# Antibody Fv variants against P53 and DNA damage-regulated protein 1

The target is P53 and DNA damage-regulated protein 1 from Trypanosomatidae.

Target sequence: MEKDLDAERANIEIAAEEVAEAKQYLIDLDRRKNQYREARRKILSTQPEEDLWILSGGSTFVSCELSHSDTLKYFEWRLQQCDNEIEEAREDLKLKVAALAELEGADSALARLYEGFKLKEMP

Starting Fv, numbered sequentially along each chain: VH: QVQLQESGPGLVKPSETLSLTCTVSGFSISSYYWHWVRQAPGKGLEWLGVIATNGDTFYNTPFTSRLTISVDTSKNQFSLKLSSVTAADTAVYYCARSWTIYLDHWGQGTLVTVSS VL: EIVLTQSPDFQSVTPKEKVTITCRASQSSDPSPHWYQQKPDQSPKLLIKHAKFPASGIPSRFSGSGSGTDFTLTINSLEAEDAATYYCQQSYLFKFTFGQGTKLEIK

Co-folded model of the target and the binder:
């Protein structure tokens, strides 16, 4: 009985950590999208013969091997893929929040937190 | 359910054009990115290229002069043409889909042999 | 261009053992690599996305970790059906690049 309660708390902690990781991943995706948008804006303002530098792995920049027009096409594509990743990550977060709520709802603490109040949806 | 199915000739002569079609069912082709990947016998996976539904393509560098990927939204199909083939082009050819930056659906693959 | 180097190329393993496979990128990449499983005579199957997130329906014995240039796929209690070739994959610019593969066989 007491070991079952300890296992339930461990499962709740694991699920809570998964929610936190999913939230952080969404923040990181928003940052990555902003970086690609800034890179695209820079390329749009750059002459074709100028050296291009592309952000890689966060803050690292590398020289671009692509033509100016191919680099623009790449960032248009990557911006759309970032939007798709954000959509996917939001759905994943919703599933993880729901899984956590089910574990806590089957246990007493969140179920006894006044049923008339609902948790505010995260932005 | 999303299913991808490669079709085309299994044997192609050297110097000719390898031509394959991927038929997509269960999803509209118009919203995703569509890839070709190949695998020579006993070797690893080699990405060939990708097409978006607006017709924009990007090809792996060794293939830029020989590879054409096209899409036919009315048939829910996309295609590969690889010109001037040699025995080095003998491989299993896969079509695949991405929504993001990984390949979440794959066809079953079709073996194409380049031989006289 | 980013090169993905996997280690080992081949490993013969005993059921129930823990198995680790590494993928090293020639330079730090964003986004993080993905992992695929290819059983004999089958198409590749997405296993782990973004270095650490299992794809839908993947058994809990599979996990991924790593950051920067060093990434690891772990199988925490090998089963006979896990005999396959494993690939890591990343995209950078217009290139989708795969590692050379790691083949696991059952002893």

All structures and outcomes here reflect a computed view of the interface, and none is a laboratory measurement.

## CDR-H3 and the light-chain loops

The first design is H:W99L/L:D30Y (H: and L: mark the binder's heavy and light chains; target residues have no prefix). H:W99 rests against N84 and hydrogen-bonds to it through the backbone, while L:D30 forms a salt bridge with R32. The pair is predicted to impair binding severely, so the starting Fv remains the running best. The variant cannot be placed reliably, and either change could be responsible.

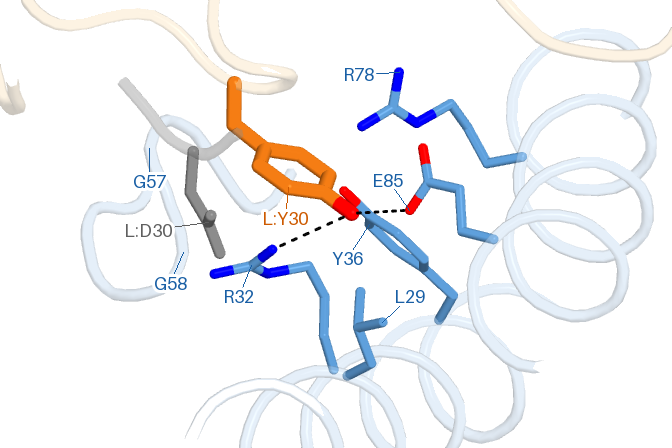
L:D30Y near R32, Y36 and R78, with the old side chain in gray, the new one in orange and target residues in blue. Here and below, any dashes link polar atoms that lie close in one sampled model; the discussion ignores those that don't recur across predictions.

L:K52G/L:F94R replaces a lysine that grazes E21 and a phenylalanine lying against K73, Y74 and W77. It greatly weakens predicted binding and is dropped. No dependable pose emerges, but a positive arginine plausibly suits neither the aromatic surface nor the like-charged K73.

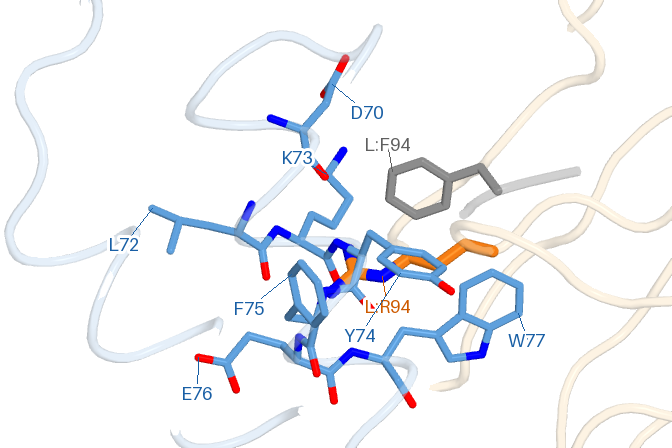
L:F94R laid onto the earlier pose, beside K73, Y74 and W77.

In L:F53M/L:L93I, the original phenylalanine contacts Y25, and the leucine touches I54 and Y74, with a backbone hydrogen bond to Y74. The changes seem to do little to modelled binding and are not kept. Methionine still meets Y25, and isoleucine retains the Y74 interactions while trading I54 for L66. Similar hydrophobic side chains can apparently fill these roles.

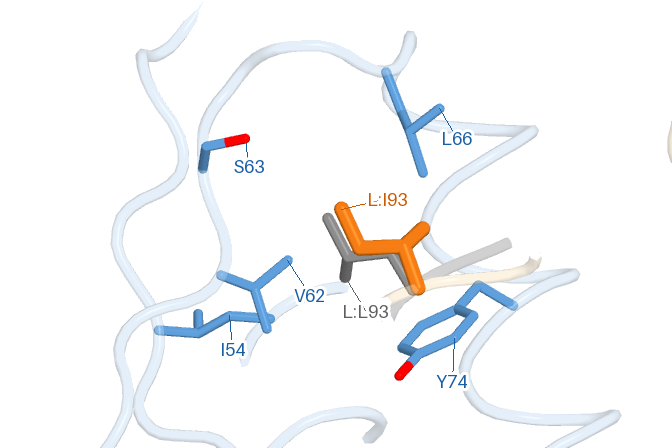
L:L93I among I54, L66 and Y74.

Variant L:S28N/L:S29Y alters two CDR-L1 serines with no persistent target contact. It is predicted to roughly preserve affinity, and the running best stands. L:N28 contacts G57 with a hydrogen bond between their backbones, and L:Y29 brushes S56. Elsewhere H:D56 leaves K73, so small gains and losses may cancel.

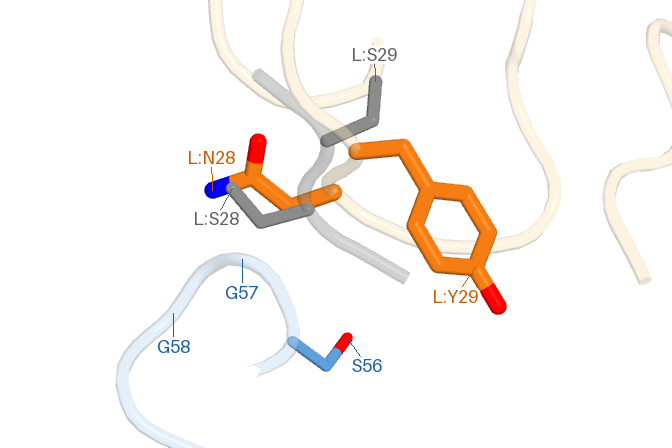
L:S28N/L:S29Y beside S56, G57 and G58.

H:W99L/L:D30G removes the tryptophan on N84 and the aspartate paired with R32. It sharply impairs computed binding and is set aside. Its contacts are unresolved, although leucine offers less surface than tryptophan and glycine offers R32 no side chain, and both losses could matter.

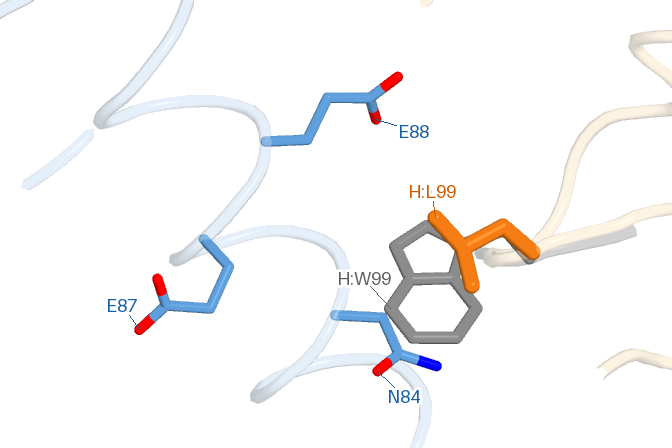
H:W99L near N84, E87 and E88.

## The heavy-chain face from K73 to E88

H:D56N/H:T100D changes an aspartate that touches K73 and a threonine that lies against N84 and E85, its backbone hydrogen-bonded to Q81. The design markedly weakens predicted binding and is discarded. It has no trustworthy pose, but charge is a reasonable suspect: an acid disappears beside positive K73 and another appears beside negative E85.

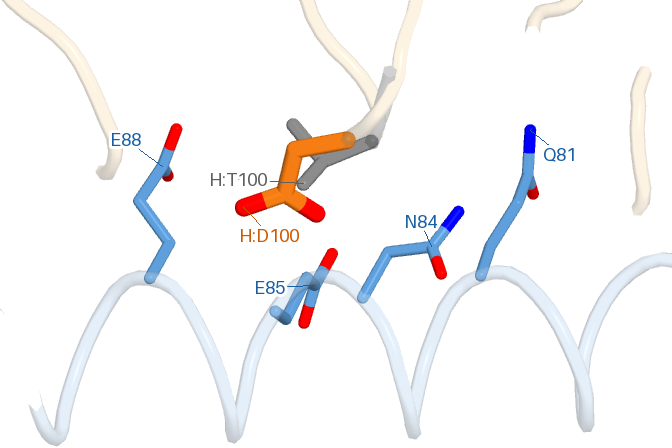
H:T100D superposed on the earlier pose, with Q81, N84, E85 and E88.

H:F58V/H:W99D replaces a CDR-H2 phenylalanine that has no stable contact here, along with the tryptophan covering N84. In the prediction these changes hurt badly, and neither is retained. The binding geometry is uncertain. Aspartate gives up the indole's broad surface and may be repelled by nearby E87 and E88.

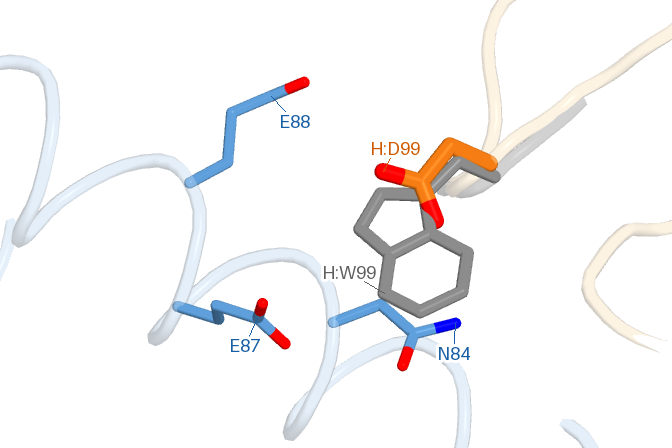
H:W99D laid onto the earlier pose, facing N84, E87 and E88.

Variant H:Y33F/H:W99L takes the hydroxyl from a tyrosine lying on W77 and Q81 and again replaces the tryptophan at N84. It is modelled as affinity-lowering and is not kept. No reliable pose results. The loss is milder than when H:W99L accompanies an L:D30 change, suggesting that replacing L:D30 has its own cost or that H:Y33F partly compensates.

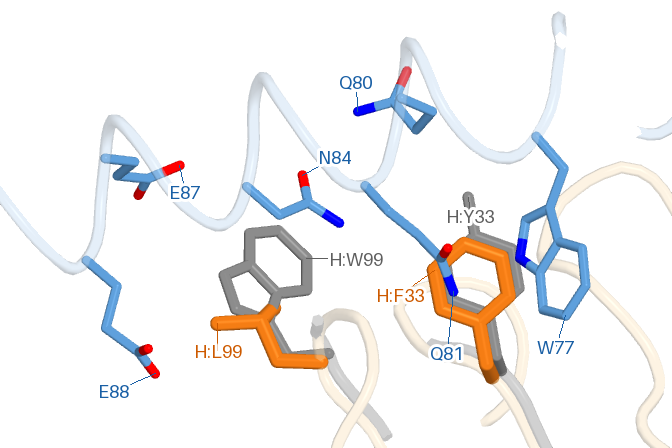
H:Y33F/H:W99L superposed on the earlier pose, along W77, Q81, N84 and E88.

H:I101Y/L:D30Q enlarges the residue touching Q81 and neutralizes the partner of R32. It is expected to impair binding heavily, leaving the starting Fv as the running best. With no credible placement, the cause stays open: tyrosine may crowd the helix, or glutamine may be a poor substitute for the acid.

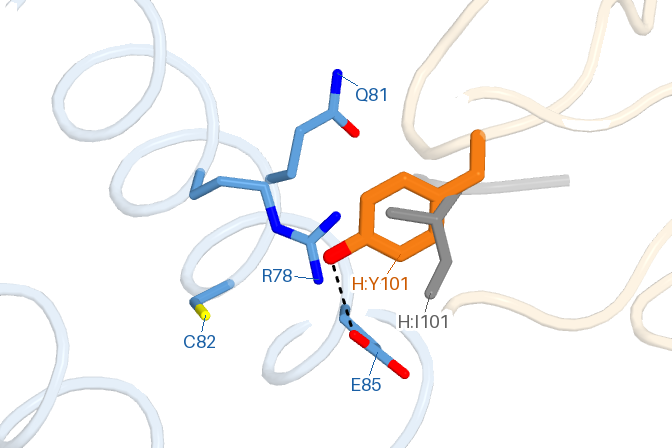
H:I101Y beside R78, Q81, C82 and E85.

## The surface around Y74, W77 and R78

L:F53I/L:F94K replaces the ring on Y25 and the ring on K73, Y74 and W77. It weakens predicted binding by a wide margin and is dropped. The new contacts cannot be assigned. Both lysine and arginine at L:94 accompany large losses, consistent with positive charge being unwelcome near K73, though neither is tested alone.

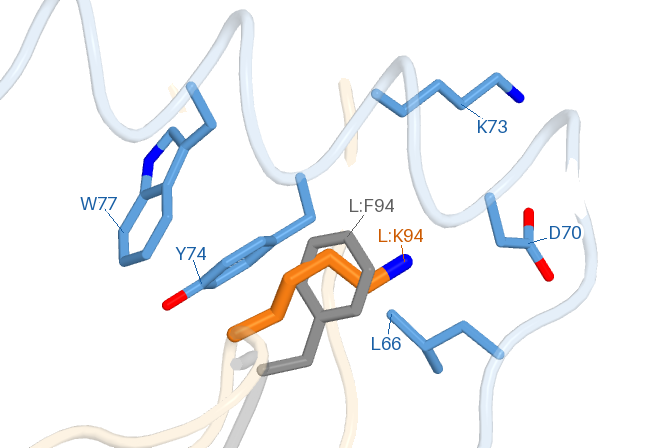
L:F94K near K73, Y74 and W77.

L:P31E/L:S91E substitutes glutamates for a proline that only skims R78 and a serine without a lasting contact. The changes seem to help predicted binding, and this design becomes the running best. L:E31 forms salt bridges with R32 and R78, while L:E91 pairs with R78 and leans on W77. L:D30 gives up its R32 salt bridge and hydrogen-bonds to the G57 backbone. Matching the arginines with acids probably explains the gain, although each glutamate's share is unknown.

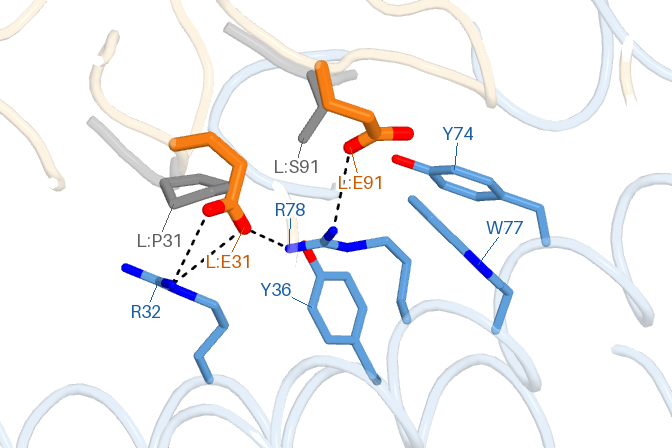
L:P31E/L:S91E with R32, Y36, W77 and R78.

Variant H:Y33D/L:F94A builds on that design, in which H:Y33 contacts W77 and hydrogen-bonds to Q81, and L:F94 touches L66, K73, Y74 and W77. It is predicted to enhance affinity, and both changes are carried forward. H:D33 hydrogen-bonds to W77 and Q81, and L:A94 still reaches Y74 and W77. H:F58 now meets W77, the H:T57 backbone bonds to K73, and L:L93 touches L66.

The smaller side chains may let CDR-H2 settle against the helix. The gains apparently outweigh losing the H:I101 contact with W77 and the hydrogen bonds from L:D30 to G57 and L:L93 to Y74.

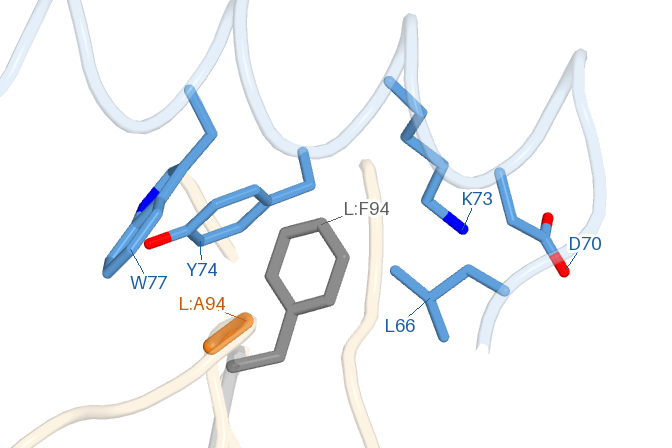
L:F94A beside L66, K73, Y74 and W77.

## CDR-H1, CDR-H3 and the CDR-L1 edge

H:D33L/H:W99F replaces the aspartate bonded to W77 and Q81, and the tryptophan that hydrogen-bonds with N84 and lies on N84 and E88. It impairs modelled binding relative to the running best and is not adopted. Leucine still touches W77 and Q81, and phenylalanine covers N84, E85 and E88, but neither keeps the hydrogen bonds. H:Y102 switches its bonding from E88 to Y25 and E85, while H:T57 loses its bond to K73 and L:H50 its bond to Y25. Nonpolar contact seems insufficient to replace this polar network.

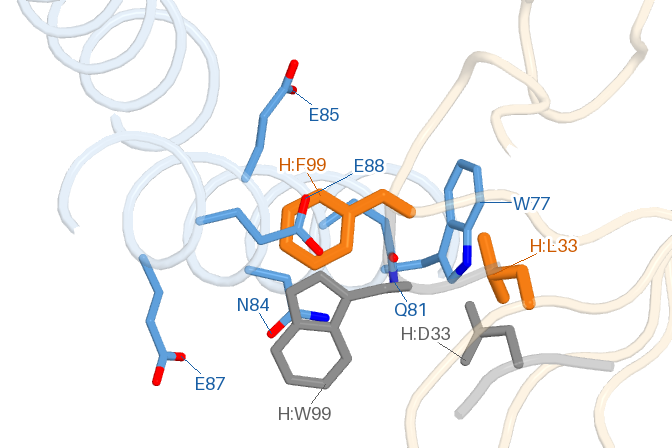
H:D33L/H:W99F along W77, Q81, N84, E85 and E88.

L:S28G/L:E31G removes a serine that does not engage the target and a glutamate that now hydrogen-bonds to Y36 and pairs with R78. It strengthens predicted binding and becomes the running best. Neither glycine makes a steady contact, but L:D30 gains contact with R32 and a hydrogen bond to Y36, and H:Y102 settles against E88. H:I101 leaves R78, and L:E91 loses a bond to Y74. The contacts do not clearly explain the gain, though a more flexible loop may position L:D30 better.

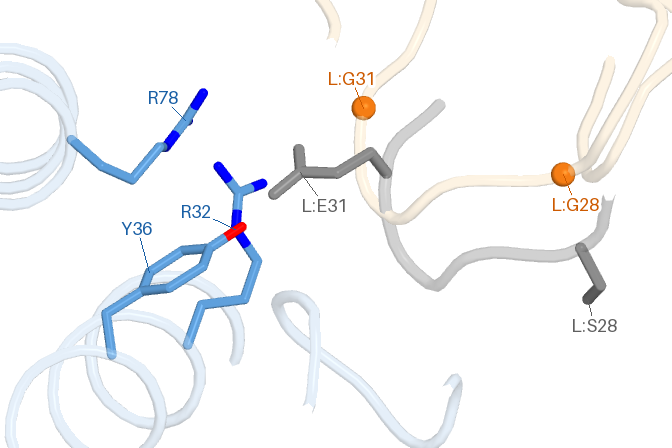
L:S28G/L:E31G near R32, Y36 and R78.

H:D33L/H:Y102M puts nonpolar residues in place of the aspartate bonded to W77 and Q81 and the tyrosine bonded to E88. The changes seem to hurt computed binding greatly and are rejected. The pose shifts, with leucine touching only W77 and methionine scarcely reaching Y25 and E85. CDR-H2 loses contacts with K73 and W77, and new contacts elsewhere with R78, S56 and Y25 evidently do not compensate. Both H:D33L designs fare worse, suggesting that the aspartate's hydrogen bonds matter, although each includes another change.

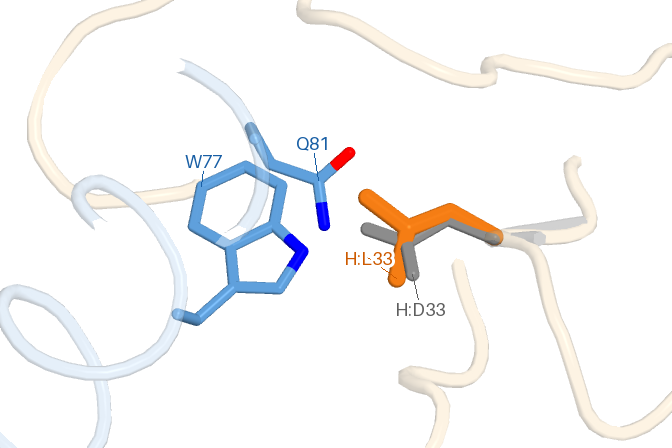
H:D33L beside W77 and Q81, with the old binder laid onto the new pose.

## The interface as a whole

The best design overall carries H:Y33D/L:S28G/L:P31G/L:S91E/L:F94A. It is predicted to bind far better than the starting Fv, with moderate confidence in the modelled interface.

Final Fv: VH: QVQLQESGPGLVKPSETLSLTCTVSGFSISSYDWHWVRQAPGKGLEWLGVIATNGDTFYNTPFTSRLTISVDTSKNQFSLKLSSVTAADTAVYYCARSWTIYLDHWGQGTLVTVSS VL: EIVLTQSPDFQSVTPKEKVTITCRASQGSDGSPHWYQQKPDQSPKLLIKHAKFPASGIPSRFSGSGSGTDFTLTINSLEAEDAATYYCQQEYLAKFTFGQGTKLEIK

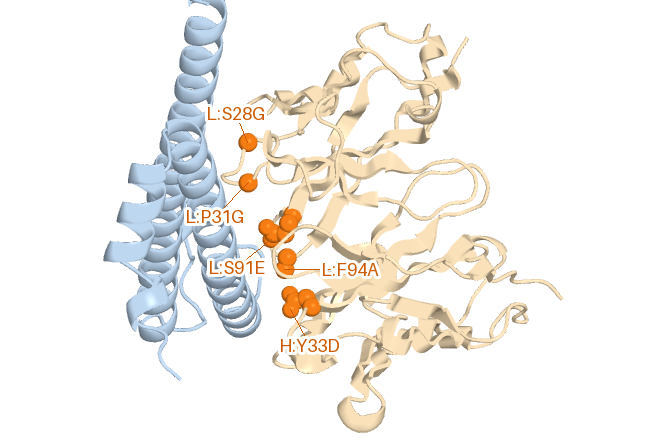
The final complex, with the target in pale blue, the binder in pale orange and side chains that differ from the start as orange spheres.

The predictions favor a binder that follows the helical face from K73 to E88, though the paired changes make each residue's role an inference. Around Y74 and W77, they favor hydrophobic contact from H:F58, H:I101, L:L93 and L:F96, with alanine sufficient at L:94. A short hydrogen-bond acceptor at H:33 suits W77 and Q81, and an acid at L:91 complements R78. Farther along, they favor aromatics that also hydrogen-bond, H:W99 at N84 and H:Y102 at E88, supported by L:K49 and L:H50 on E88. At the edge, they favor a hydrophobic L:53 on Y25 and an aspartate at L:30, in a flexible loop facing R32 and Y36.

The predictions argue against positive charge at L:94, acids at H:99 or H:100 near the target's glutamates, and possibly extra bulk at H:101. They also disfavor replacing L:D30 or trading the hydrogen-bonding side chains at H:33, H:99 and H:102 for purely nonpolar ones.